Binding a shallow helix-and-loop surface on a DUF3168 protein with an antibody Fv

How does an antibody grip a surface that offers so few large side chains? This site on the DUF3168 domain-containing protein from Galactobacter valiniphilus is rich in glycine, alanine, valine and proline, so a binder has to work with small nonpolar patches, exposed backbone and scattered polar groups. All structures and binding effects described here were computed by a predictive model, and none was measured at the bench.

Target sequence: MADPSAIVMAVLQGVPGLTGGVYDGQVPDTIPTTGQGKFVKPYAVLWAGTGDDIPAERDLTRLSAADVLDWRPQVTVVGPSGAVCRDGARAVLAALRNLHVGGGWLIPDADHNRQLSPIPDNTVTPVRMFMPLRFRLVTTQ

Starting Fv: VH: EVQLLESGPGLVKPSQTLSLTCTVSGGSISSGSYYWSWIRQHPGKGLEWIGYIYPDGDTNYNPSLKSRVAMSVDTSKNQFSLTLSSVTAADTAVYYCARTTIMTGALDIWGQGTLVTVSS VL: DIQMTQSPSSLSASVGDRVTIACRASQSIYNALNWYQQKPGKAPKLLIYAASTLQSGVPSRFSGSGSGTDFTLTISSVRPEDFATYFCQQVRKHPYTFGQGTKVDIK

The two are predicted to dock like this:
């Protein structure tokens, strides 16, 4: 079974406009900026774990699934403005929604994600805006 | 309503420099939400992406043209410009300026286009 | 460079027909594909971005599908104003590249 995190990373690297890069489990050492330093280049960070199994005996509909992997990755989108950050979030959602990985599907946490607004990080220059998107992968092990 | 309009000479002699300006109205070129792009269309042929410029002057050019292309932005005039040096007949085309949405790469607003003919 | 190949190069259709245009990328571009319509003497107009997302103001008879290397633009019921040339464009990697175009003629 291919590593779900590696597949998600490859898909994120295909999102146009993430010119600041896509990072796995860490923020970039240096804030990626345009050549003049005025704007953050959009980037994304995957925060992933290994996931947990959900025992099949707790699923009263065992006919529908044997086991479910409880993997809940987060993708943090970073941009130079609220507008670009929201556009980045939409692009990441479009790229990852219903992605088939590891024998399952990556499903956005719509209730959490719907409530998000771009959050400023004013501790750095140039300012960066970020949105932490949440997903759940549903698989059978 | 954001509109883009190309301007510049329609006839350029071989070996000279082609120079075009795109004027943006109904919106600001200084917005960090867009790239400002040049595309050309050769007679009877398809579209060729030349490159784009970001409001702070950062550029990305088609490698096939990179040695001859320069772009600039003038935020006080709400304009961005293209130069293409050492032109030949192969550079004859309709030149378009366009606005590019950063996260989709989509050219969502185009100018009307201007024909540039390279001829003796 | 990523090459984009459209098929067919041209087609004829009657008003009301379903029209399908294919676009194939030389390597995976995920969903980083845009579609444009160009009428004679006019600039191209954006129809679809991110493979399947309809641009605001574009009629719902237009739709896009596909991912990876194979993409399709569909016009569910062709109208006289759809007589045009259609281009796909990949935006996965610089330089951004276009397909060679598909001309749709009305019978």
């Amino acid at each position: 079974m291919a590593d779900p995190s590696a597949i998600v990373m490859a898909v994120l690297q295909g999102v146009p406009g993430l010119t600041g890069g896509v990072y796995d489990g860490q923020v970039p050492d240096t804030i990626p900026t345009t050549g003049q330093g005025k704007f953050v280049k959009p980037y994304a960070v995957l925060w992933a774990g290994t996931g947990d199994d959900i025992p099949a005996e707790r699923d009263l509909t065992r006919l529908s699934a044997a086991d479910v992997l409880d993997w809940r990755p987060q993708v943090t989108v970073v941009g130079p403005s609220g507008a670009v950050c929201r556009d980045g979030a939409r692009a990441v959602l479009a790229a990852l929604r219903n992605l088939h990985v590891g024998g399952g599907w990556l499903i956005p946490d719509a209730d959490h994600n719907r409530q998000l607004s771009p959050i400023p990080d004013n501790t750095v220059t140039p300012v960066r805006m970020f949105m932490p998107l949440r997903f759940r992968l549903v698989t059978t092990q | 309503e954001v509109q883009l309009l190309e301007s510049g000479p329609g006839l350029v002699k071989p070996s000279q420099t082609l120079s075009l300006t795109c004027t943006v109205s109904g919106g600001s070129i200084s917005s960090g939400s867009y790239y400002w792009s040049w595309i050309r269309q050769h007679p009877g042929k398809g579209l060729e992406w030349i490159g784009y410029i970001y409001p702070d002057g950062d550029t990305n050019y088609n490698p096939s043209l990179k040695s001859r292309v320069a772009m600039s932005v003038d935020t006080s005039k709400n304009q961005f410009s293209l130069t293409l040096s050492s032109v030949t007949a192969a550079d004859t085309a309709v030149y378009y300026c366009a606005r590019t949405t950063i996260m989709t790469g989509a050219l969502d607003i185009w100018g009307q286009g201007t024909l540039v003919t390279v001829s003796s | 460079d990523i090459q984009m190949t459209q098929s067919p190069s041209s087609l004829s259709a009657s008003v009301g027909d379903r029209v399908t245009i294919a676009c194939r990328a030389s390597q995976s571009i995920y969903n980083a594909l845009n579609w444009y319509q160009q009428k004679p003497g006019k600039a191209p107009k954006l129809l679809i971005y991110a493979a399947s997302t309809l641009q605001s103001g574009v009629p719902s008879r237009f739709s896009g599908s596909g991912s990876g290397t194979d993409f399709t633009l569909t016009i569910s019921s062709v109208r006289p104003e759809d007589f045009a040339t259609y281009f796909c464009q990949q935006v996965r990697k610089h330089p951004y590249t276009f397909g060679q175009g598909t001309k749709v003629d009305i019978k």

Residues are numbered sequentially along each chain, without an antibody numbering scheme. At the start, heavy-chain Tyr54, Asp56 and Asp58 in CDR-H2 met the target loop running from Thr34 to Phe39. Heavy-chain Met103 in CDR-H3 lay among target Gly17, Leu18, Pro42, Val84, Asp87 and Gly88, while the light chain covered the target stretch from Ala10 to Pro16.

1. The first design carried heavy-chain G32E in CDR-H1, where the glycine had only grazed target Phe39, Pro80 and Val84. Computed binding went down, and the starting Fv remained the working design. The glutamate rested against target Phe39 and Ser81, and heavy-chain Asp58 gained a salt bridge to target Lys41. However, heavy-chain Tyr54 lost target Phe39 and heavy-chain Asp56 lost target Lys38, which may have outweighed the gains.

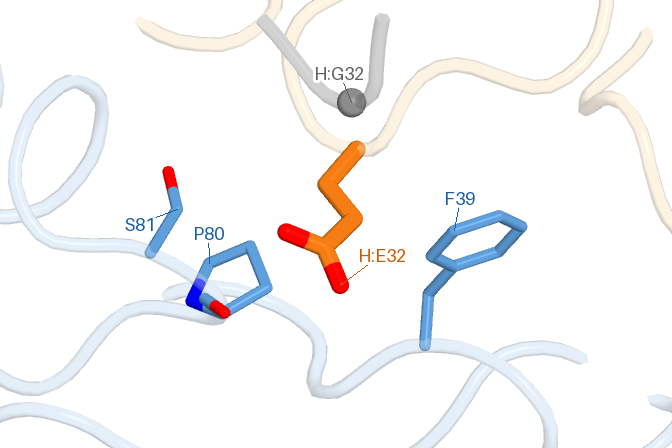
Heavy-chain G32E beside target Phe39, Pro80 and Ser81, with the old side chain in gray, the new one in orange and target residues in blue. The close-ups each come from a single predicted structure, whose polar contacts are dashed; the text counts only contacts that most of the models share.

2. Heavy-chain D56W + light-chain Y30I changed both ends of the interface. The aspartate had hydrogen-bonded to target Thr34 and touched Gln36, Lys38 and Phe39, while the CDR-L1 tyrosine had covered target Ala10, Val11 and Gly14. Predicted affinity fell sharply, and the complex could not be modelled reliably. Replacing a small hydrogen-bonding group with a bulky indole is a plausible cause, although the two changes were not separated.

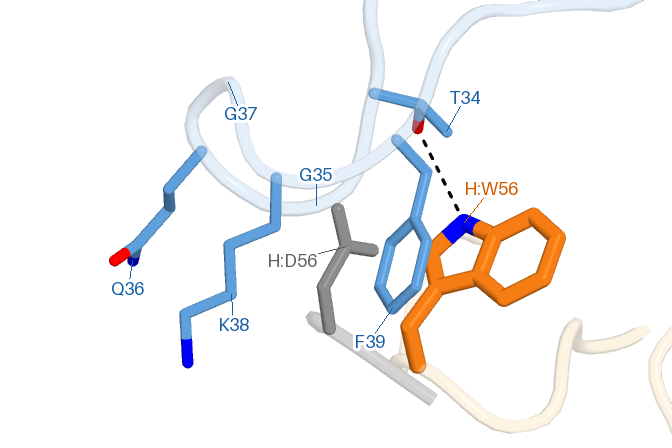
Heavy-chain D56W at the target loop from Thr34 to Phe39.

3. Heavy-chain I102Q + light-chain Y30M replaced a CDR-H3 isoleucine that skimmed target Pro16, Gly17 and Pro42, along with the same tyrosine. Computed binding was essentially unchanged, and the pair was not kept. The glutamine reached target Pro42 and Val84, and heavy-chain Ser33 hydrogen-bonded to target Ser81. The methionine held only target Gly14, and light-chain Val91 lost target Pro16, so gains and losses may have cancelled.

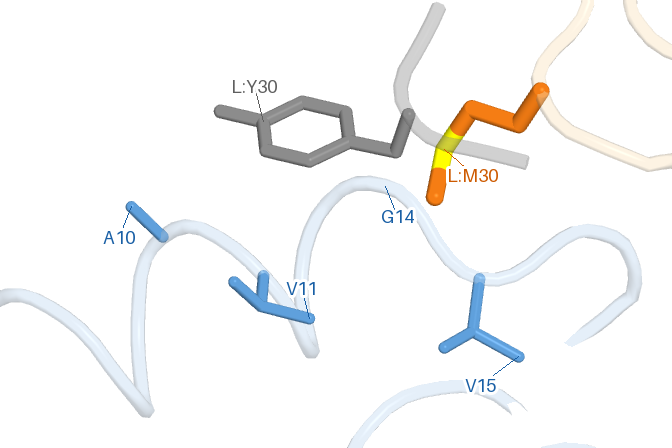
Light-chain Y30M with target Ala10, Val11, Gly14 and Val15.

4. Next came heavy-chain Y35K + D58Q. The CDR-H1 tyrosine had made marginal contact with target Thr19, and the aspartate had leaned on target Thr34. This design was expected to be a much weaker binder, and it had no dependable bound arrangement. The ring may have supported the binder's own loops, or the shift toward positive charge may have been unfavorable, but neither change can be singled out.

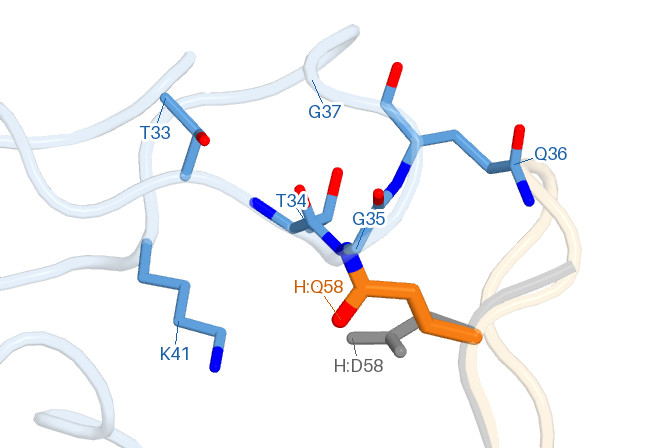
Heavy-chain D58Q laid onto the earlier design's pose, near target Thr33 to Gly37 and Lys41.

5. Heavy-chain I102T + light-chain Y30T put threonine in place of both the isoleucine near target Pro16 and the tyrosine over target Ala10, Val11 and Gly14. Predicted affinity fell. Both threonines made only glancing contact, and light-chain Ala32 lost target Pro16. Threonine was probably too short to cover the surface the tyrosine had reached, though the heavy-chain change may also have contributed.

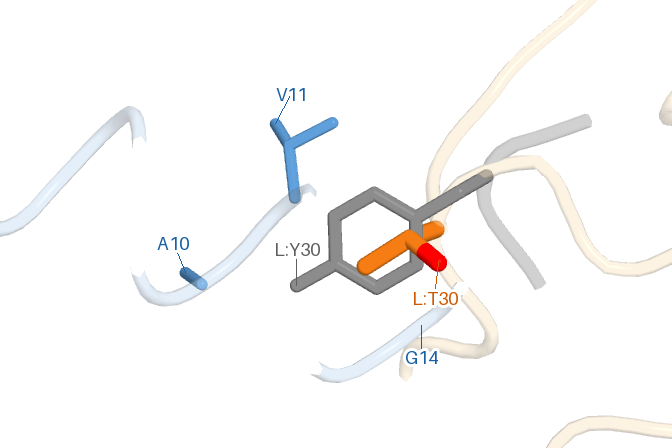
Light-chain Y30T facing target Ala10, Val11 and Gly14.

6. Light-chain A32V enlarged a CDR-L1 alanine that sat against target Pro16. Computed binding went down. The valine kept that contact, but light-chain Val91 lost it, and new heavy-chain contacts with target Ser81 and Phe39 did not compensate. The branched side chain may have crowded a space that suited a methyl group.

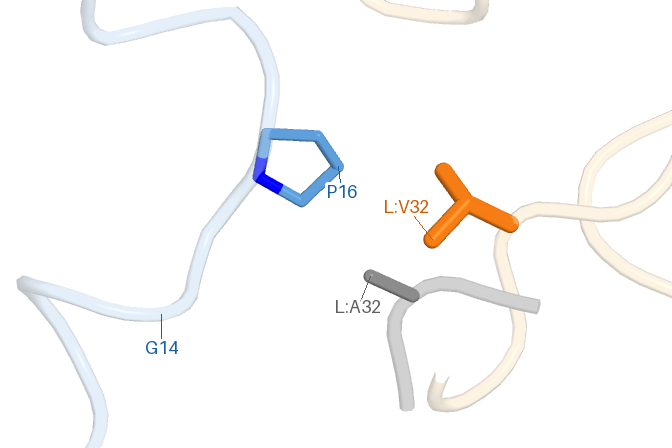
Light-chain A32V next to target Gly14 and Pro16.

7. Heavy-chain S33W altered a CDR-H1 serine lying at the edge of target Ser81, Ala83 and Val84. Predicted affinity dropped steeply. No trustworthy complex was available to inspect, but there was probably too little room for tryptophan at the start of this target helix.

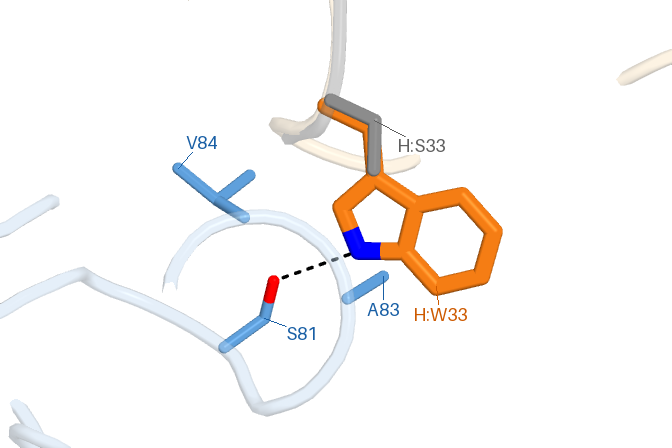
Heavy-chain S33W with target Ser81, Ala83 and Val84.

8. Heavy-chain D56N swapped the carboxylate that hydrogen-bonded to target Thr34 for an amide of nearly the same size. Computed binding went down a long way, and the binding mode became uncertain. Bulk cannot explain this result. Together with the tryptophan design, it suggests that the position needed aspartate's charge or its two acceptor oxygens.

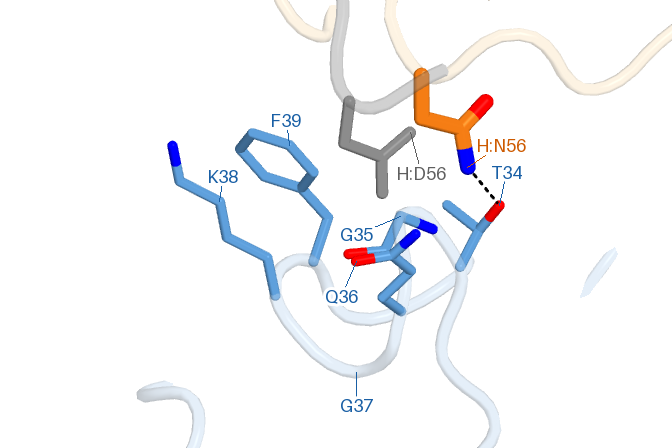
Heavy-chain D56N alongside target residues Thr34 through Phe39.

9. Heavy-chain P55L replaced a CDR-H2 proline that had no consistent contact with the target. Predicted affinity rose, and this became the working design. The leucine settled against target Phe39, although heavy-chain Met103 lost target Leu18. A longer aliphatic side chain likely helped by burying more of the aromatic ring.

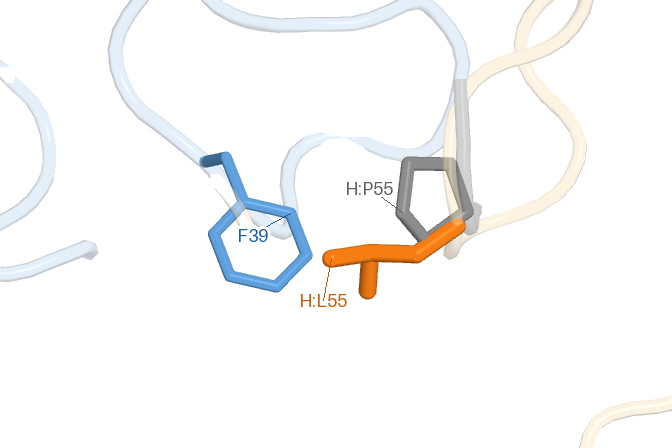
Heavy-chain P55L and target Phe39.

10. On that background, light-chain Y30R replaced the tyrosine spanning target Ala10, Val11 and Gly14. The result was expected to be a weaker binder. Arginine touched only target Val11, and its charged tip was probably a poor match for this nonpolar patch.

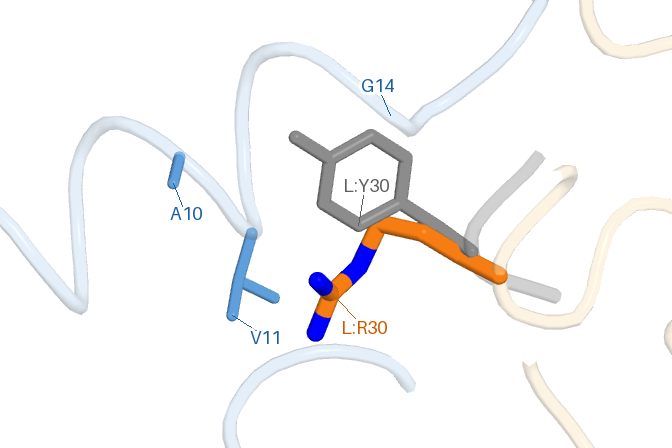
Light-chain Y30R near target Ala10, Val11 and Gly14.

11. Heavy-chain L55F + light-chain Y30N exchanged the leucine on target Phe39 and the tyrosine on the target helix. Computed binding went down, so both residues stayed as they were. Phenylalanine still met target Phe39, while asparagine touched target Gly14 and hydrogen-bonded to the backbone of Ala10. Heavy-chain Ser33 also bonded to target Asp87. These bonds may not have repaid the cost of shedding water, but the larger ring could equally have been responsible.

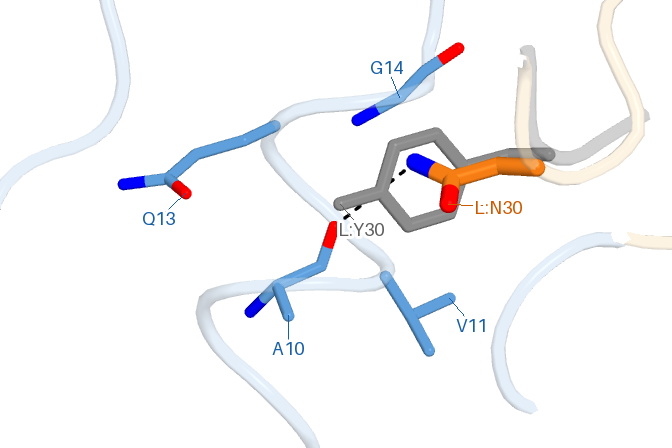
Light-chain Y30N with target Ala10, Val11, Gln13 and Gly14.

12. Heavy-chain T104S removed a methyl group from a CDR-H3 residue that just brushed target Pro16. Predicted affinity held about level, and the working design kept threonine. Serine made the same faint contact, suggesting that the methyl contributed little.

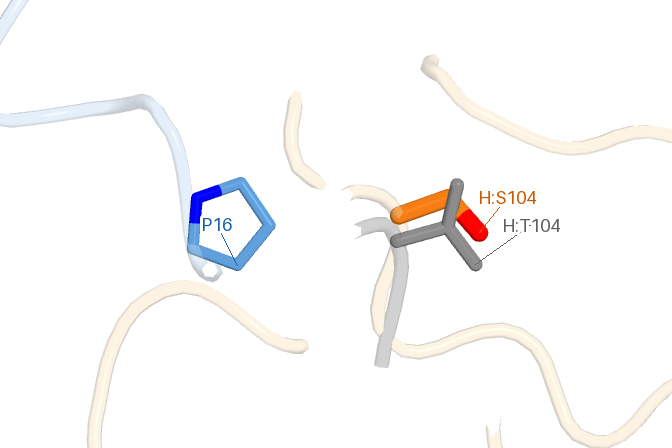
Heavy-chain T104S beside target Pro16.

13. In heavy-chain G32E + light-chain R92L, the glycine being replaced only grazed target Val84, and the CDR-L3 arginine hydrogen-bonded to the backbone of target Gln13. Computed binding went up, and both changes joined the working design. The glutamate again lay against target Phe39 and Ser81, and the leucine covered target Gly14, where the lack of a side chain allows close packing. G32E had been unfavorable alone, but this time heavy-chain Tyr54 kept its contact with target Phe39. Either the light-chain leucine drove the gain or the glutamate fitted better beside heavy-chain Leu55, and both could be true.

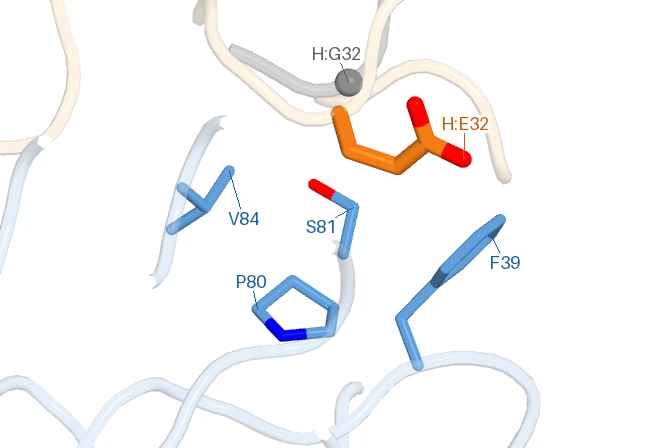
Heavy-chain G32E among target Phe39, Pro80, Ser81 and Val84.

14. Light-chain Y30I + N31F changed adjacent CDR-L1 residues. The tyrosine had by now been resting on target Ala10 and Gly14, and the asparagine had scarcely reached Gly14. This design was expected to be a stronger binder and was carried forward. Isoleucine contacted target Gln13 and Gly14, while phenylalanine spread across target Val11, Gly14, Val15 and Ala95. Heavy-chain Met103 gained target Val15 and Ala91, plus a backbone-to-backbone hydrogen bond with target Gly17, while light-chain Ala32 lost target Pro16. Broader nonpolar coverage is a likely explanation, although neither change was tested alone.

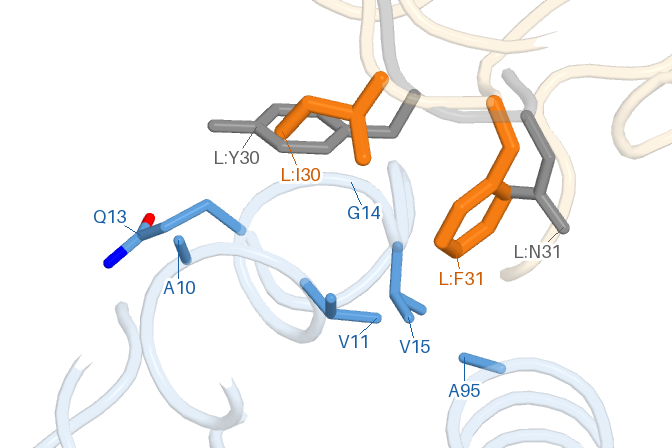
Light-chain Y30I + N31F with target Ala10, Val11, Gln13, Gly14, Val15 and Ala95.

The best design overall combined heavy-chain G32E + P55L with light-chain Y30I + N31F + R92L. Its predicted binding was far stronger than that of the starting Fv, and its interface was modelled with confidence.

Final Fv: VH: EVQLLESGPGLVKPSQTLSLTCTVSGGSISSESYYWSWIRQHPGKGLEWIGYIYLDGDTNYNPSLKSRVAMSVDTSKNQFSLTLSSVTAADTAVYYCARTTIMTGALDIWGQGTLVTVSS VL: DIQMTQSPSSLSASVGDRVTIACRASQSIIFALNWYQQKPGKAPKLLIYAASTLQSGVPSRFSGSGSGTDFTLTISSVRPEDFATYFCQQVLKHPYTFGQGTKVDIK

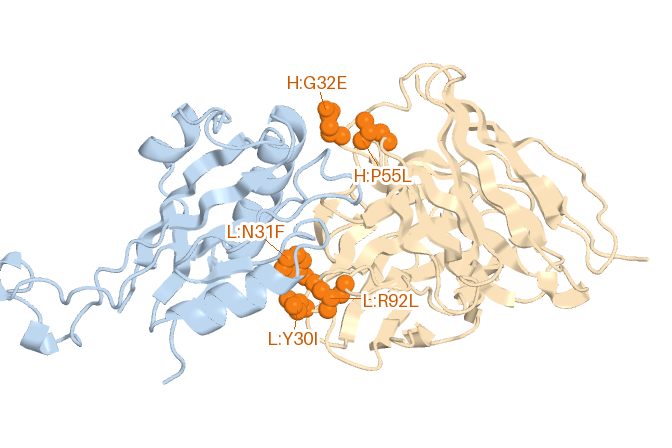
The whole final complex, with the target in pale blue, the binder in pale orange and side chains that differ from the start as orange spheres.

Against this target, the predictions favored added nonpolar coverage around a preserved polar anchor. That anchor was heavy-chain Asp56, hydrogen-bonded to target Thr34 and flanked by heavy-chain Tyr54 and Asp58. Target Phe39 was best served by an aliphatic leucine at heavy-chain position 55, the only improvement traced to a single change, while heavy-chain Glu32 was favorable only in combination. Heavy-chain Met103 filled the center between target Gly17, Pro42 and Gly88, though it was never varied. On the light chain, the predictions preferred aliphatic Ile30 and Leu92 together with aromatic Phe31 around target Gly14, with Val91 on target Pro16.

The predictions argued against replacing heavy-chain Asp56, even with asparagine, and against adding bulk at heavy-chain Ser33 or light-chain Ala32. They also disfavored heavy-chain Y35K + D58Q, and every design with a small polar or charged residue at light-chain position 30. Extra hydrogen bonds and a salt bridge appeared in designs with weaker computed binding, so a new polar contact was not sufficient reason to keep a change.